# Interface substitutions in a nanobody against a Bacillota multidrug transporter

The starting design was a 116-residue nanobody (VHH) set against helices and loops of a multidrug transporter from Bacillota, possibly a single domain of it. All structures and effects on binding were computed, not measured.

Target sequence: MVGLSEKDWKLFRKNLPEWQEAYMGKLVEEYKEILNSDKLSSDKYWALEGRLKADKRNPGVVITDISRSNFYNHLVSLLRYKVITMDDLRDFSDDTKDIIKRLIG

Starting nanobody: QVQLVESGGGLVQPGGRLRLSCAASGFTNDFYLMQWYRQSPGTERELVAAILVALNKTDYGDSVKGRFTISRDNAKTTVYLEMNSLKPEDTATYYCSALHKAEQYWGRGTQVTVSS

Predicted complex (target, then binder):
Amino acid sequence: MVGLSEKDWKLFRKNLPEWQEAYMGKLVEEYKEILNSDKLSSDKYWALEGRLKADKRNPGVVITDISRSNFYNHLVSLLRYKVITMDDLRDFSDDTKDIIKRLIG
Amino acid sequence: QVQLVESGGGLVQPGGRLRLSCAASGFTNDFYLMQWYRQSPGTERELVAAILVALNKTDYGDSVKGRFTISRDNAKTTVYLEMNSLKPEDTATYYCSALHKAEQYWGRGTQVTVSS
């Protein structure tokens, strides 16, 4: 994207795996709660299967099209899904933080 | 309510040109990221071009750089994609998309076919 600094792009590429790992740790705890409930074993199995399938749409689990051209889309999506917060962007340039704040409203 | 309406698709010969339009309505301000995507049957959707409308900042996918130009009207409510030197591999359904206030919006798509 025009105006995207090389520093911000490298910072995104560095942080994304760490953000995703932390977020998937939260998901694993939620999956444990599904399995620990008092429901039937079959209910637990299909509830877990449904969650795993749905969570593959979450950018905290996977992003398949990482490029400079969709950099802002991915940051906004990560914020929308609460994978990250604005504090996680503290080391990004002021330009990037301002654009992201304006894109999220 | 946000609406995106594409137009300008059609059949064109290799080496030809087309201009796609995306008319946007329902946005609460002029700060949005407008994008063109394309998709051929059996493939993943590909980002073609993008514009931060309020700032007039643009970007392009590698496969179209130098051939396609994204622009906006003065009112910042319509975004254009000028497609030049069209090739058969540019054949796809082209979708307008907008990112505004944390939401992604999509148009219905317009077909572009490049064939002799």
């Amino acid at each position: 994207m025009v105006g995207l600094s090389e520093k911000d792009w490298k910072l995104f590429r560095k942080n994304l795996p760490e953000w995703q790992e932390a977020y998937m740790g939260k998901l694993v705890e939620e999956y444990k709660e599904i399995l620990n409930s008092d429901k039937l074993s079959s209910d637990k199995y299909w509830a877990l299967e449904g969650r795993l399938k749905a969570d593959k749409r979450n950018p905290g689990v996977v992003i398949t099209d990482i490029s400079r051209s969709n950099f802002y889309n991915h940051l906004v999506s990560l914020l929308r899904y609460k994978v990250i917060t604005m504090d996680d962007l503290r080391d990004f340039s002021d330009d990037t933080k301002d654009i992201i704040k304006r894109l999220i409203g | 309510q946000v609406q995106l309406v594409e137009s300008g698709g059609g059949l064109v010969q290799p080496g030809g040109r087309l201009r796609l339009s995306c008319a946007a309505s329902g946005f609460t301000n002029d700060f949005y990221l407008m994008q063109w995507y394309r998709q051929s049957p059996g493939t993943e959707r590909e980002l073609v071009a993008a514009i931060l409308v309020a700032l007039n900042k643009t970007d392009y996918g590698d496969s179209v750089k130098g051939r396609f130009t994204i622009s906006r009207d003065n009112a910042k409510t319509t975004v254009y994609l000028e497609m030049n030197s069209l090739k058969p591999e540019d054949t796809a359904t082209y979708y307008c998309s907008a990112l505004h206030k944390a939401e992604q919006y999509w148009g219905r798509g317009t077909q572009v076919t490049v064939s002799s």

Residues are numbered sequentially along each chain, not by an antibody scheme. Nanobody F31, L52 and L55 gathered around target I99, with F31 also reaching target R102 and L103. Nanobody L99 lay against target N73 and V76, while Q35 and Q104 hydrogen-bonded to that asparagine. In CDR3, the backbone of K101 and A102 paired with that of target L103, and E103 formed a salt bridge with target R80. Nanobody D59 met target M1 and S69, and framework L47 rested on target S69 and N70.

Each mutant was made from, and compared with, the best design so far, called the parent.

## 1. L52I + H100N

The L52I + H100N mutant ranked far worse than the starting design. In the parent, CDR2 L52 rested on target I99 and CDR3 H100 grazed target L103. The mutant could not be placed reliably, so its contacts offered no explanation.

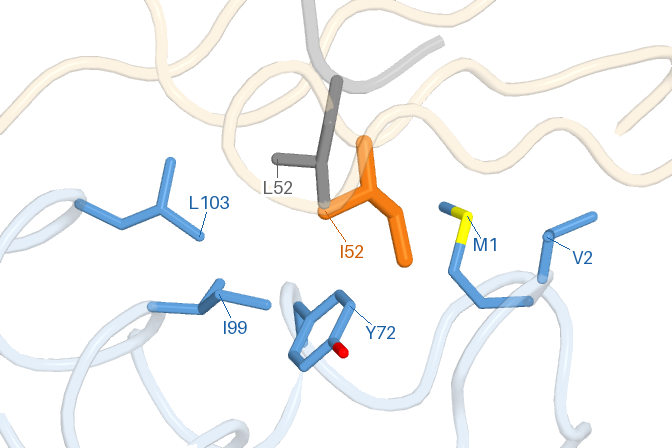
L52I overlaid on the parent's pose, with the old side chain gray, the new one orange and target M1, V2, Y72, I99 and L103 blue. The close-ups each come from a single predicted structure, whose polar contacts are dashed; the text counts only contacts that most of the models share.

## 2. D59F + L99M

Predicted binding was weaker with D59F + L99M. In CDR2, F59 lay against target S69 and Y72 but gave up the aspartate's hydrogen bonds to S69 and the M1 backbone. Nanobody M99 kept the leucine's contacts, which makes the lost hydrogen bonds a plausible cause.

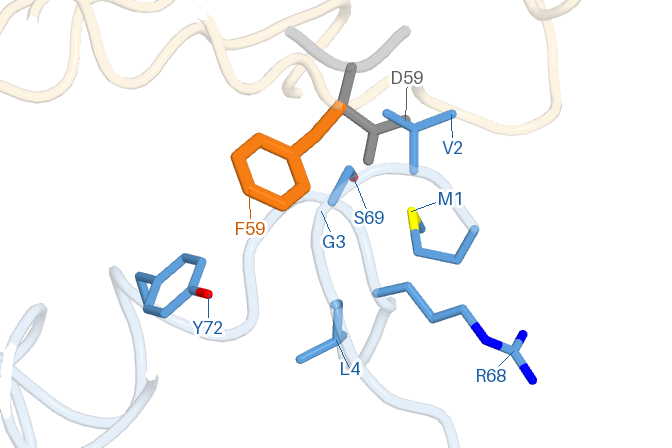
D59F beside target M1, V2, S69 and Y72.

## 3. L33F + T58S

L33F + T58S was predicted to bind more weakly. The larger CDR1 side chain turned glancing contact with target Y72 and N73 into packing, while S58, like threonine, only brushed target M1 and V2. Nanobody Q104 lost its hydrogen bond to N73, suggesting that the ring disturbed nearby polar contacts.

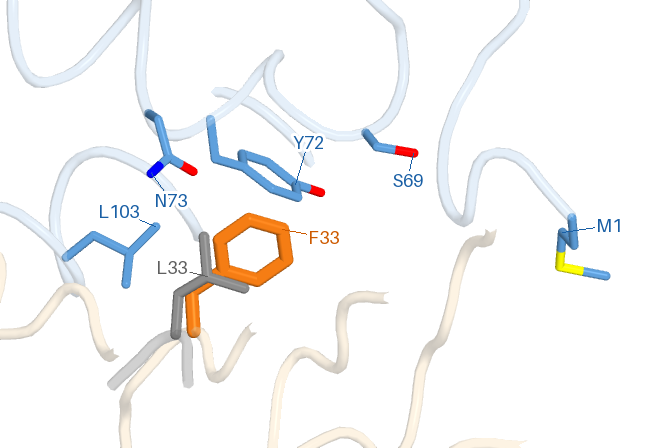
L33F among target Y72, N73 and L103.

## 4. K57R + E103Q

K57R + E103Q ranked better and became the parent. CDR2 K57 had skimmed the target's first three residues, whereas R57 formed a salt bridge with target D95. Q103 gave up the bridge to target R80. The arginine's broad guanidinium group suits a carboxylate and may have outweighed that loss, although the glutamine could also have helped.

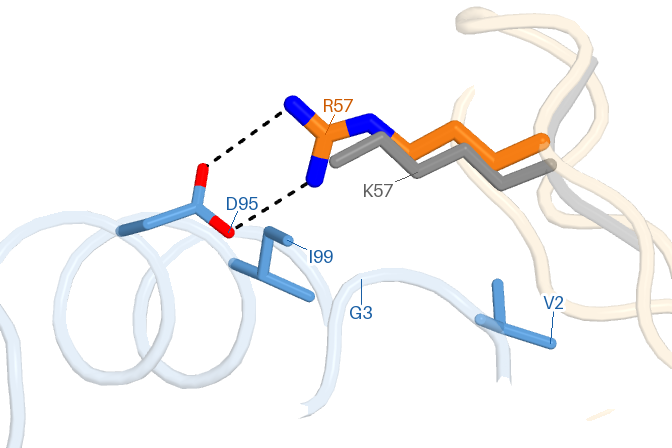
K57R with target V2, G3, D95 and I99.

## 5. L33H + L99I

With L33H + L99I, predicted binding was much weaker. Unlike the loosely engaged leucine, H33 pressed on target Y72 and L103 and hydrogen-bonded to N73, while nanobody Q104 lost its own bond there. Nanobody I99 retained contact with target N73 and V76. Burying a polar ring, or fitting a β-branched side chain, may have cost more than the new contacts returned.

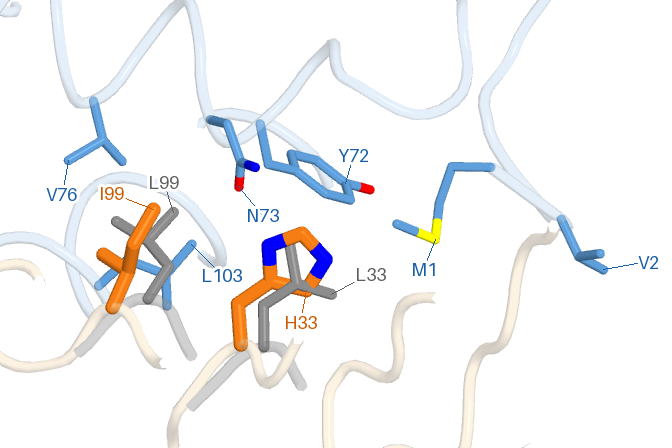
L33H + L99I facing target Y72, N73, V76 and L103.

## 6. F31D + Y32I

The CDR1 pair F31D + Y32I was predicted to bind more tightly and was carried forward. F31 had spanned target I99, R102 and L103; D31 engaged just R102, adding a salt bridge. Position 32 stayed peripheral, while nanobody L33 and A50 settled against target L103 and M1, respectively. Charge pairing probably contributed, but the substitutions were not tested separately.

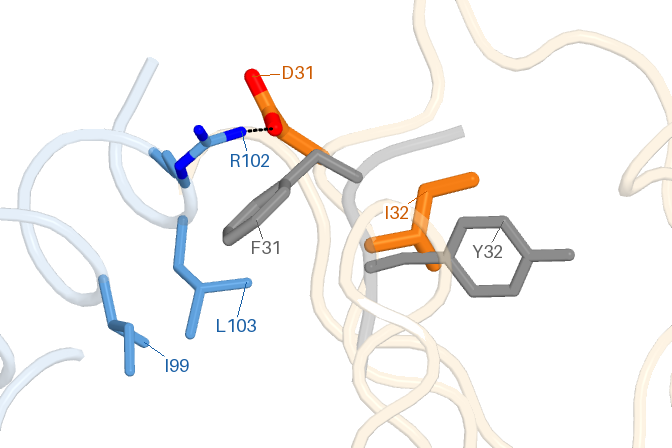
F31D + Y32I near target I99, R102 and L103.

## 7. L33H + T58L

L33H + T58L ranked far worse. Parent L33 now sat against target L103, and T58 was marginally in contact with target V2. No dependable pose emerged, but this second setback with histidine was consistent with a preference for a nonpolar residue at position 33.

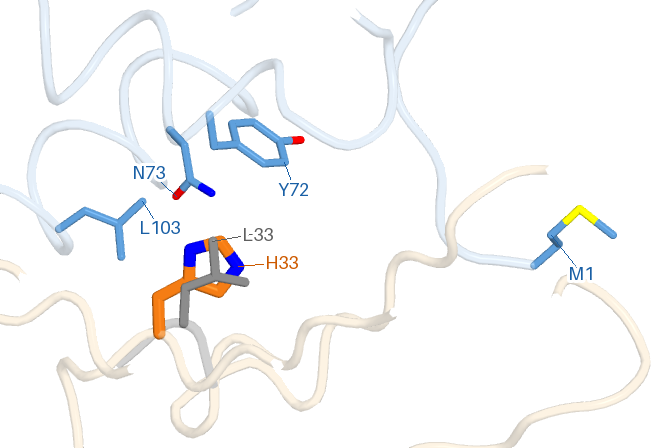
L33H with target M1, Y72, N73 and L103.

## 8. L33G + L55V

For L33G + L55V, much weaker binding was predicted. Glycine removed the side chain that met target L103, and valine shortened a CDR2 residue lying loosely by target I99 and R102. A cavity at position 33 could have been responsible, although the mutant's placement was uncertain.

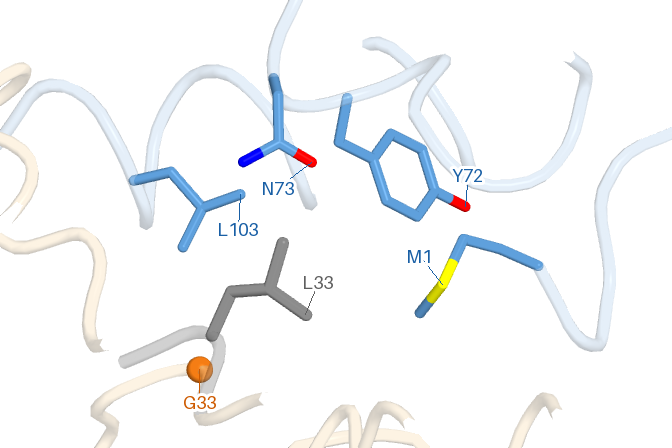
L33G superimposed on the parent's pose, beside target M1, Y72, N73 and L103.

## 9. A54G + A102L

A54G + A102L gave stronger predicted binding, and both substitutions were kept. CDR3 L102 preserved the alanine's backbone hydrogen bond to target L103 and extended its packing from target I104 to L79 and R80. G54 lost a faint contact with target R102.

Elsewhere, nanobody L33, L52 and L55 gained contacts with target Y72, V2 and R102, respectively. Nanobody A50 left target M1, and Q103 and Q104 lost hydrogen bonds to target R80 and N73. Better nonpolar packing apparently outweighed these losses, perhaps aided by a more flexible CDR2.

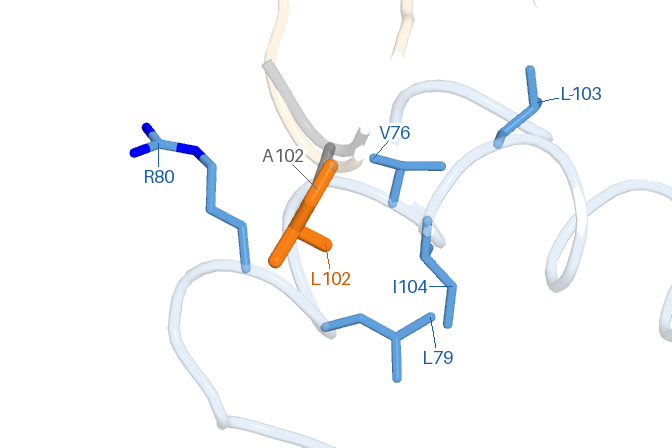
A102L among target V76, L79, R80, L103 and I104.

## 10. L55H + L102N

The L55H + L102N mutant was predicted to bind much more weakly. Polar residues replaced one leucine lying on target R102 and another against target L79, R80 and I104. Lost hydrophobic contact was a likely cause, but there was no trustworthy pose to confirm it.

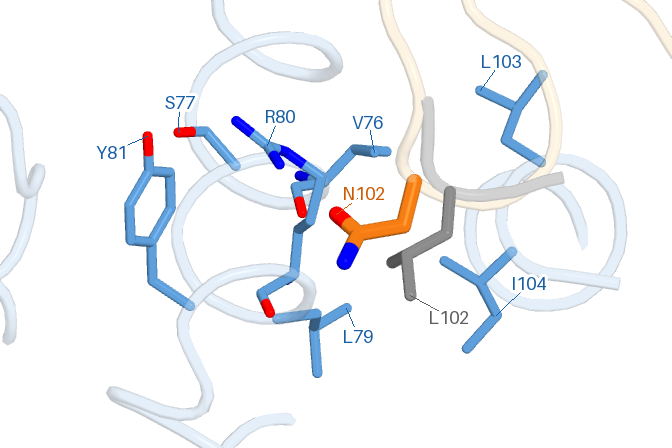
L102N overlaid on the parent's pose, near target L79, R80, L103 and I104.

## 11. D31N + K101W

D31N + K101W ranked far worse than the parent. Asparagine removed the charge that paired with target R102, and tryptophan added bulk where the CDR3 backbone bonded to target L103. Either might have mattered, as the complex could not be modelled with confidence.

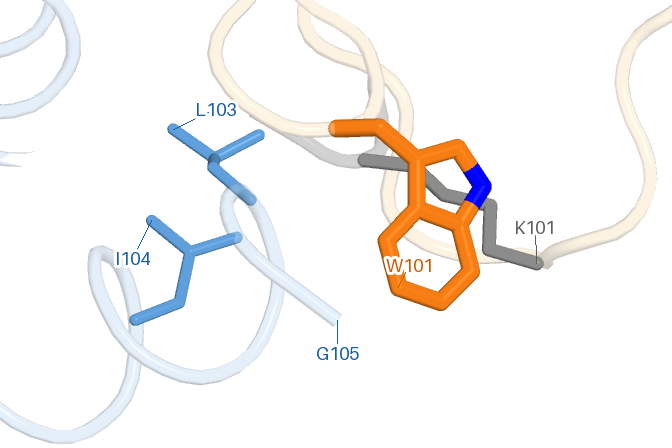
K101W placed on the parent's pose, beside target L103, I104 and G105.

## 12. L55E + T58F

L55E + T58F weakened predicted binding. E55 kept the leucine's contact with target R102 and added a salt bridge, but nanobody D31 lost its bridge to the same arginine. E55 also approached the like-charged target D98, and F58 lost the threonine's light contact with target V2. The mutant seemed to swap one bridge for another while incurring repulsion.

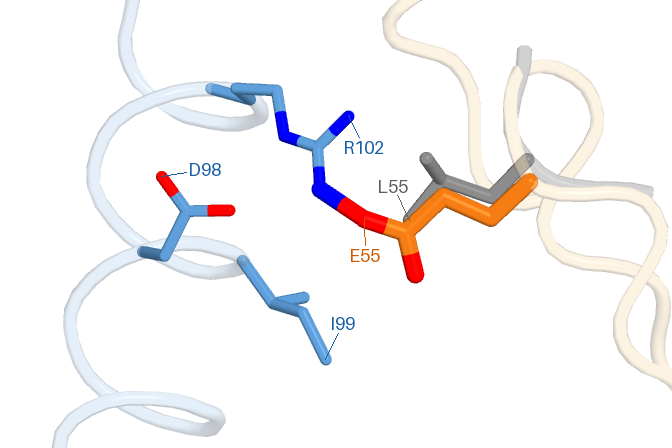
L55E with target D98, I99 and R102.

## 13. A50L + L102F

Predicted binding of A50L + L102F was far weaker. F102 retained all the leucine's partners, and position 50 shifted from grazing target V2 to grazing S69. Nanobody Q103 gained a hydrogen bond to target R80, while L52 lost its packing on V2. These modest changes did not explain so large a decline.

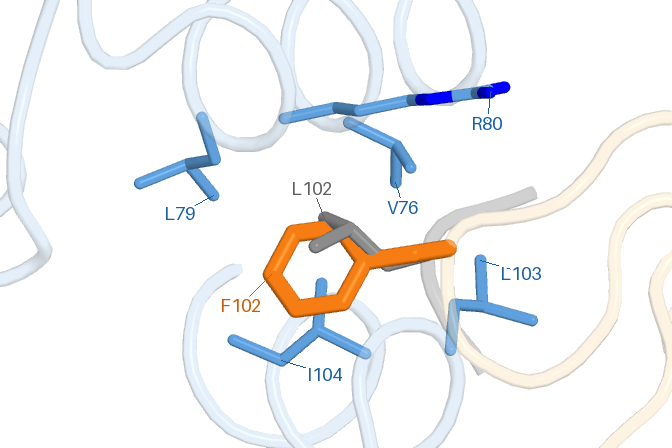
L102F among target V76, L79, R80, L103 and I104.

## 14. D31F + L99H

D31F + L99H was predicted to bind far more weakly. Restoring phenylalanine removed the charge facing target R102, and histidine put a polar ring where leucine had met target N73 and V76. Both were plausible liabilities, although the new contacts remained uncertain.

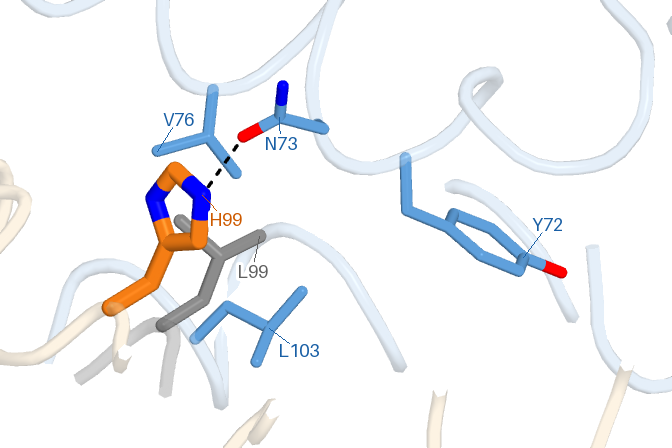
L99H with target Y72, N73, V76 and L103.

## 15. K101L + Q103E

The K101L + Q103E mutant ranked much worse. L101 maintained the backbone hydrogen bond to target L103, and E103 restored the salt bridge to target R80, which glutamine had only skimmed. The contacts therefore did not account for the result.

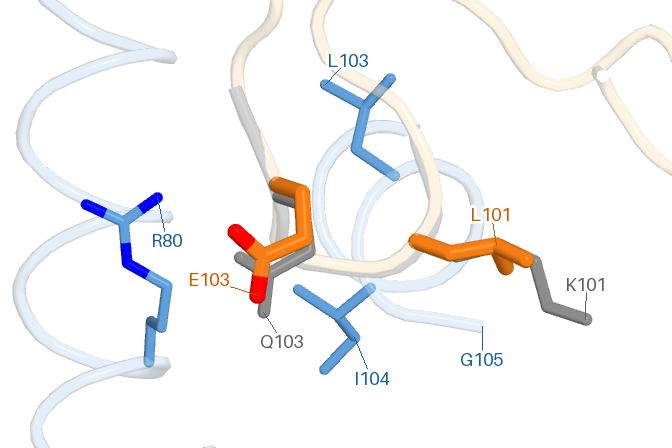
K101L + Q103E near target R80, L103, I104 and G105.

## 16. L55Y + L99F

With L55Y + L99F, predicted binding was much weaker. Aromatic rings replaced the leucine on target R102 and the leucine on target N73 and V76. They may have been too bulky, but no reliable pose was obtained.

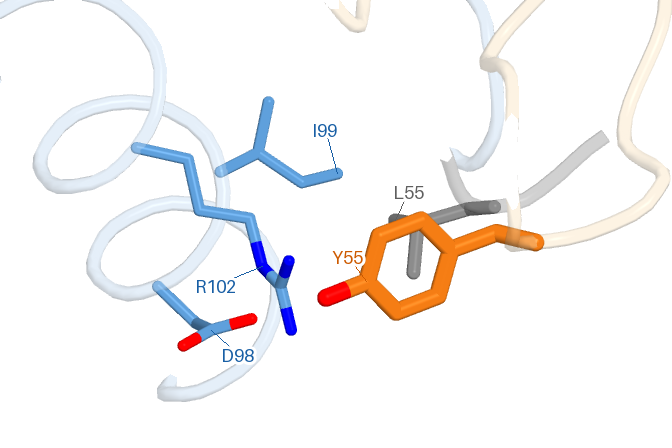
L55Y superimposed on the parent's pose, next to target D98, I99 and R102.

## 17. L102G + Q103E

L102G + Q103E ranked worse. G102 kept the backbone bond to target L103 but shed the packing on L79, R80 and I104, and nanobody L52 lost its hold on target V2. The renewed salt bridge from E103 to target R80 apparently could not compensate.

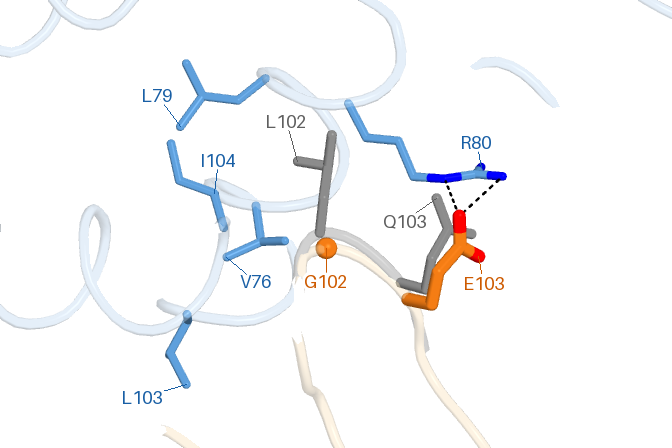
L102G + Q103E with target V76, L79, R80, L103 and I104.

## The final design and what the predictions favor

The best design was mutant 9, carrying F31D + Y32I + A54G + K57R + A102L + E103Q. It ranked far better than the start, and its interface was predicted with confidence.

Final nanobody: QVQLVESGGGLVQPGGRLRLSCAASGFTNDDILMQWYRQSPGTERELVAAILVGLNRTDYGDSVKGRFTISRDNAKTTVYLEMNSLKPEDTATYYCSALHKLQQYWGRGTQVTVSS

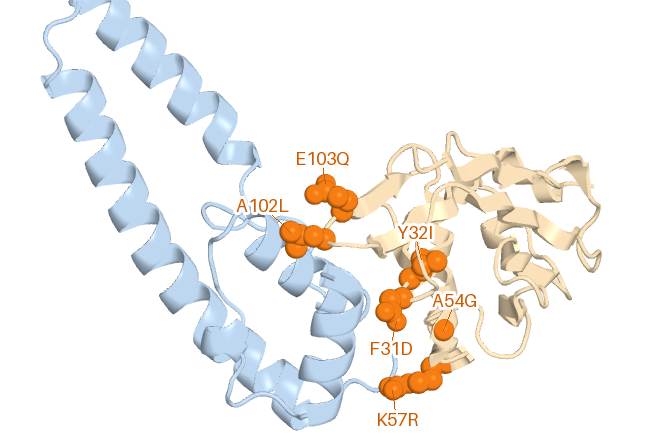
The final complex, with the target pale blue, the nanobody pale orange and side chains that differ from the start as orange spheres.

Because substitutions came in pairs, preferences at single positions are inferences. The predictions favor medium-sized aliphatic side chains across the interface: nanobody L33 on target Y72 and L103, L52 on target V2 and I99, L55 on target R102, L99 on target N73 and V76, and L102 on target L79, R80 and I104. Around these, they favor complementary charges, with D31 facing target R102 and R57 facing target D95.

The favored design also has backbone hydrogen bonds from nanobody positions 101 and 102 to target L103, and D59 against target M1 and V2. Nanobody Q35 and Y37 hydrogen-bond to target N73 and N70, respectively, and L47 touches target S69, but these three were never varied.

The predictions argue against replacing the interface leucines with aromatic, polar or β-branched residues or glycine, removing the charge at position 31, or placing an acid near target D98. An added salt bridge was not enough in itself: each comparison at nanobody position 103 favored the design with glutamine, even though glutamate paired with target R80.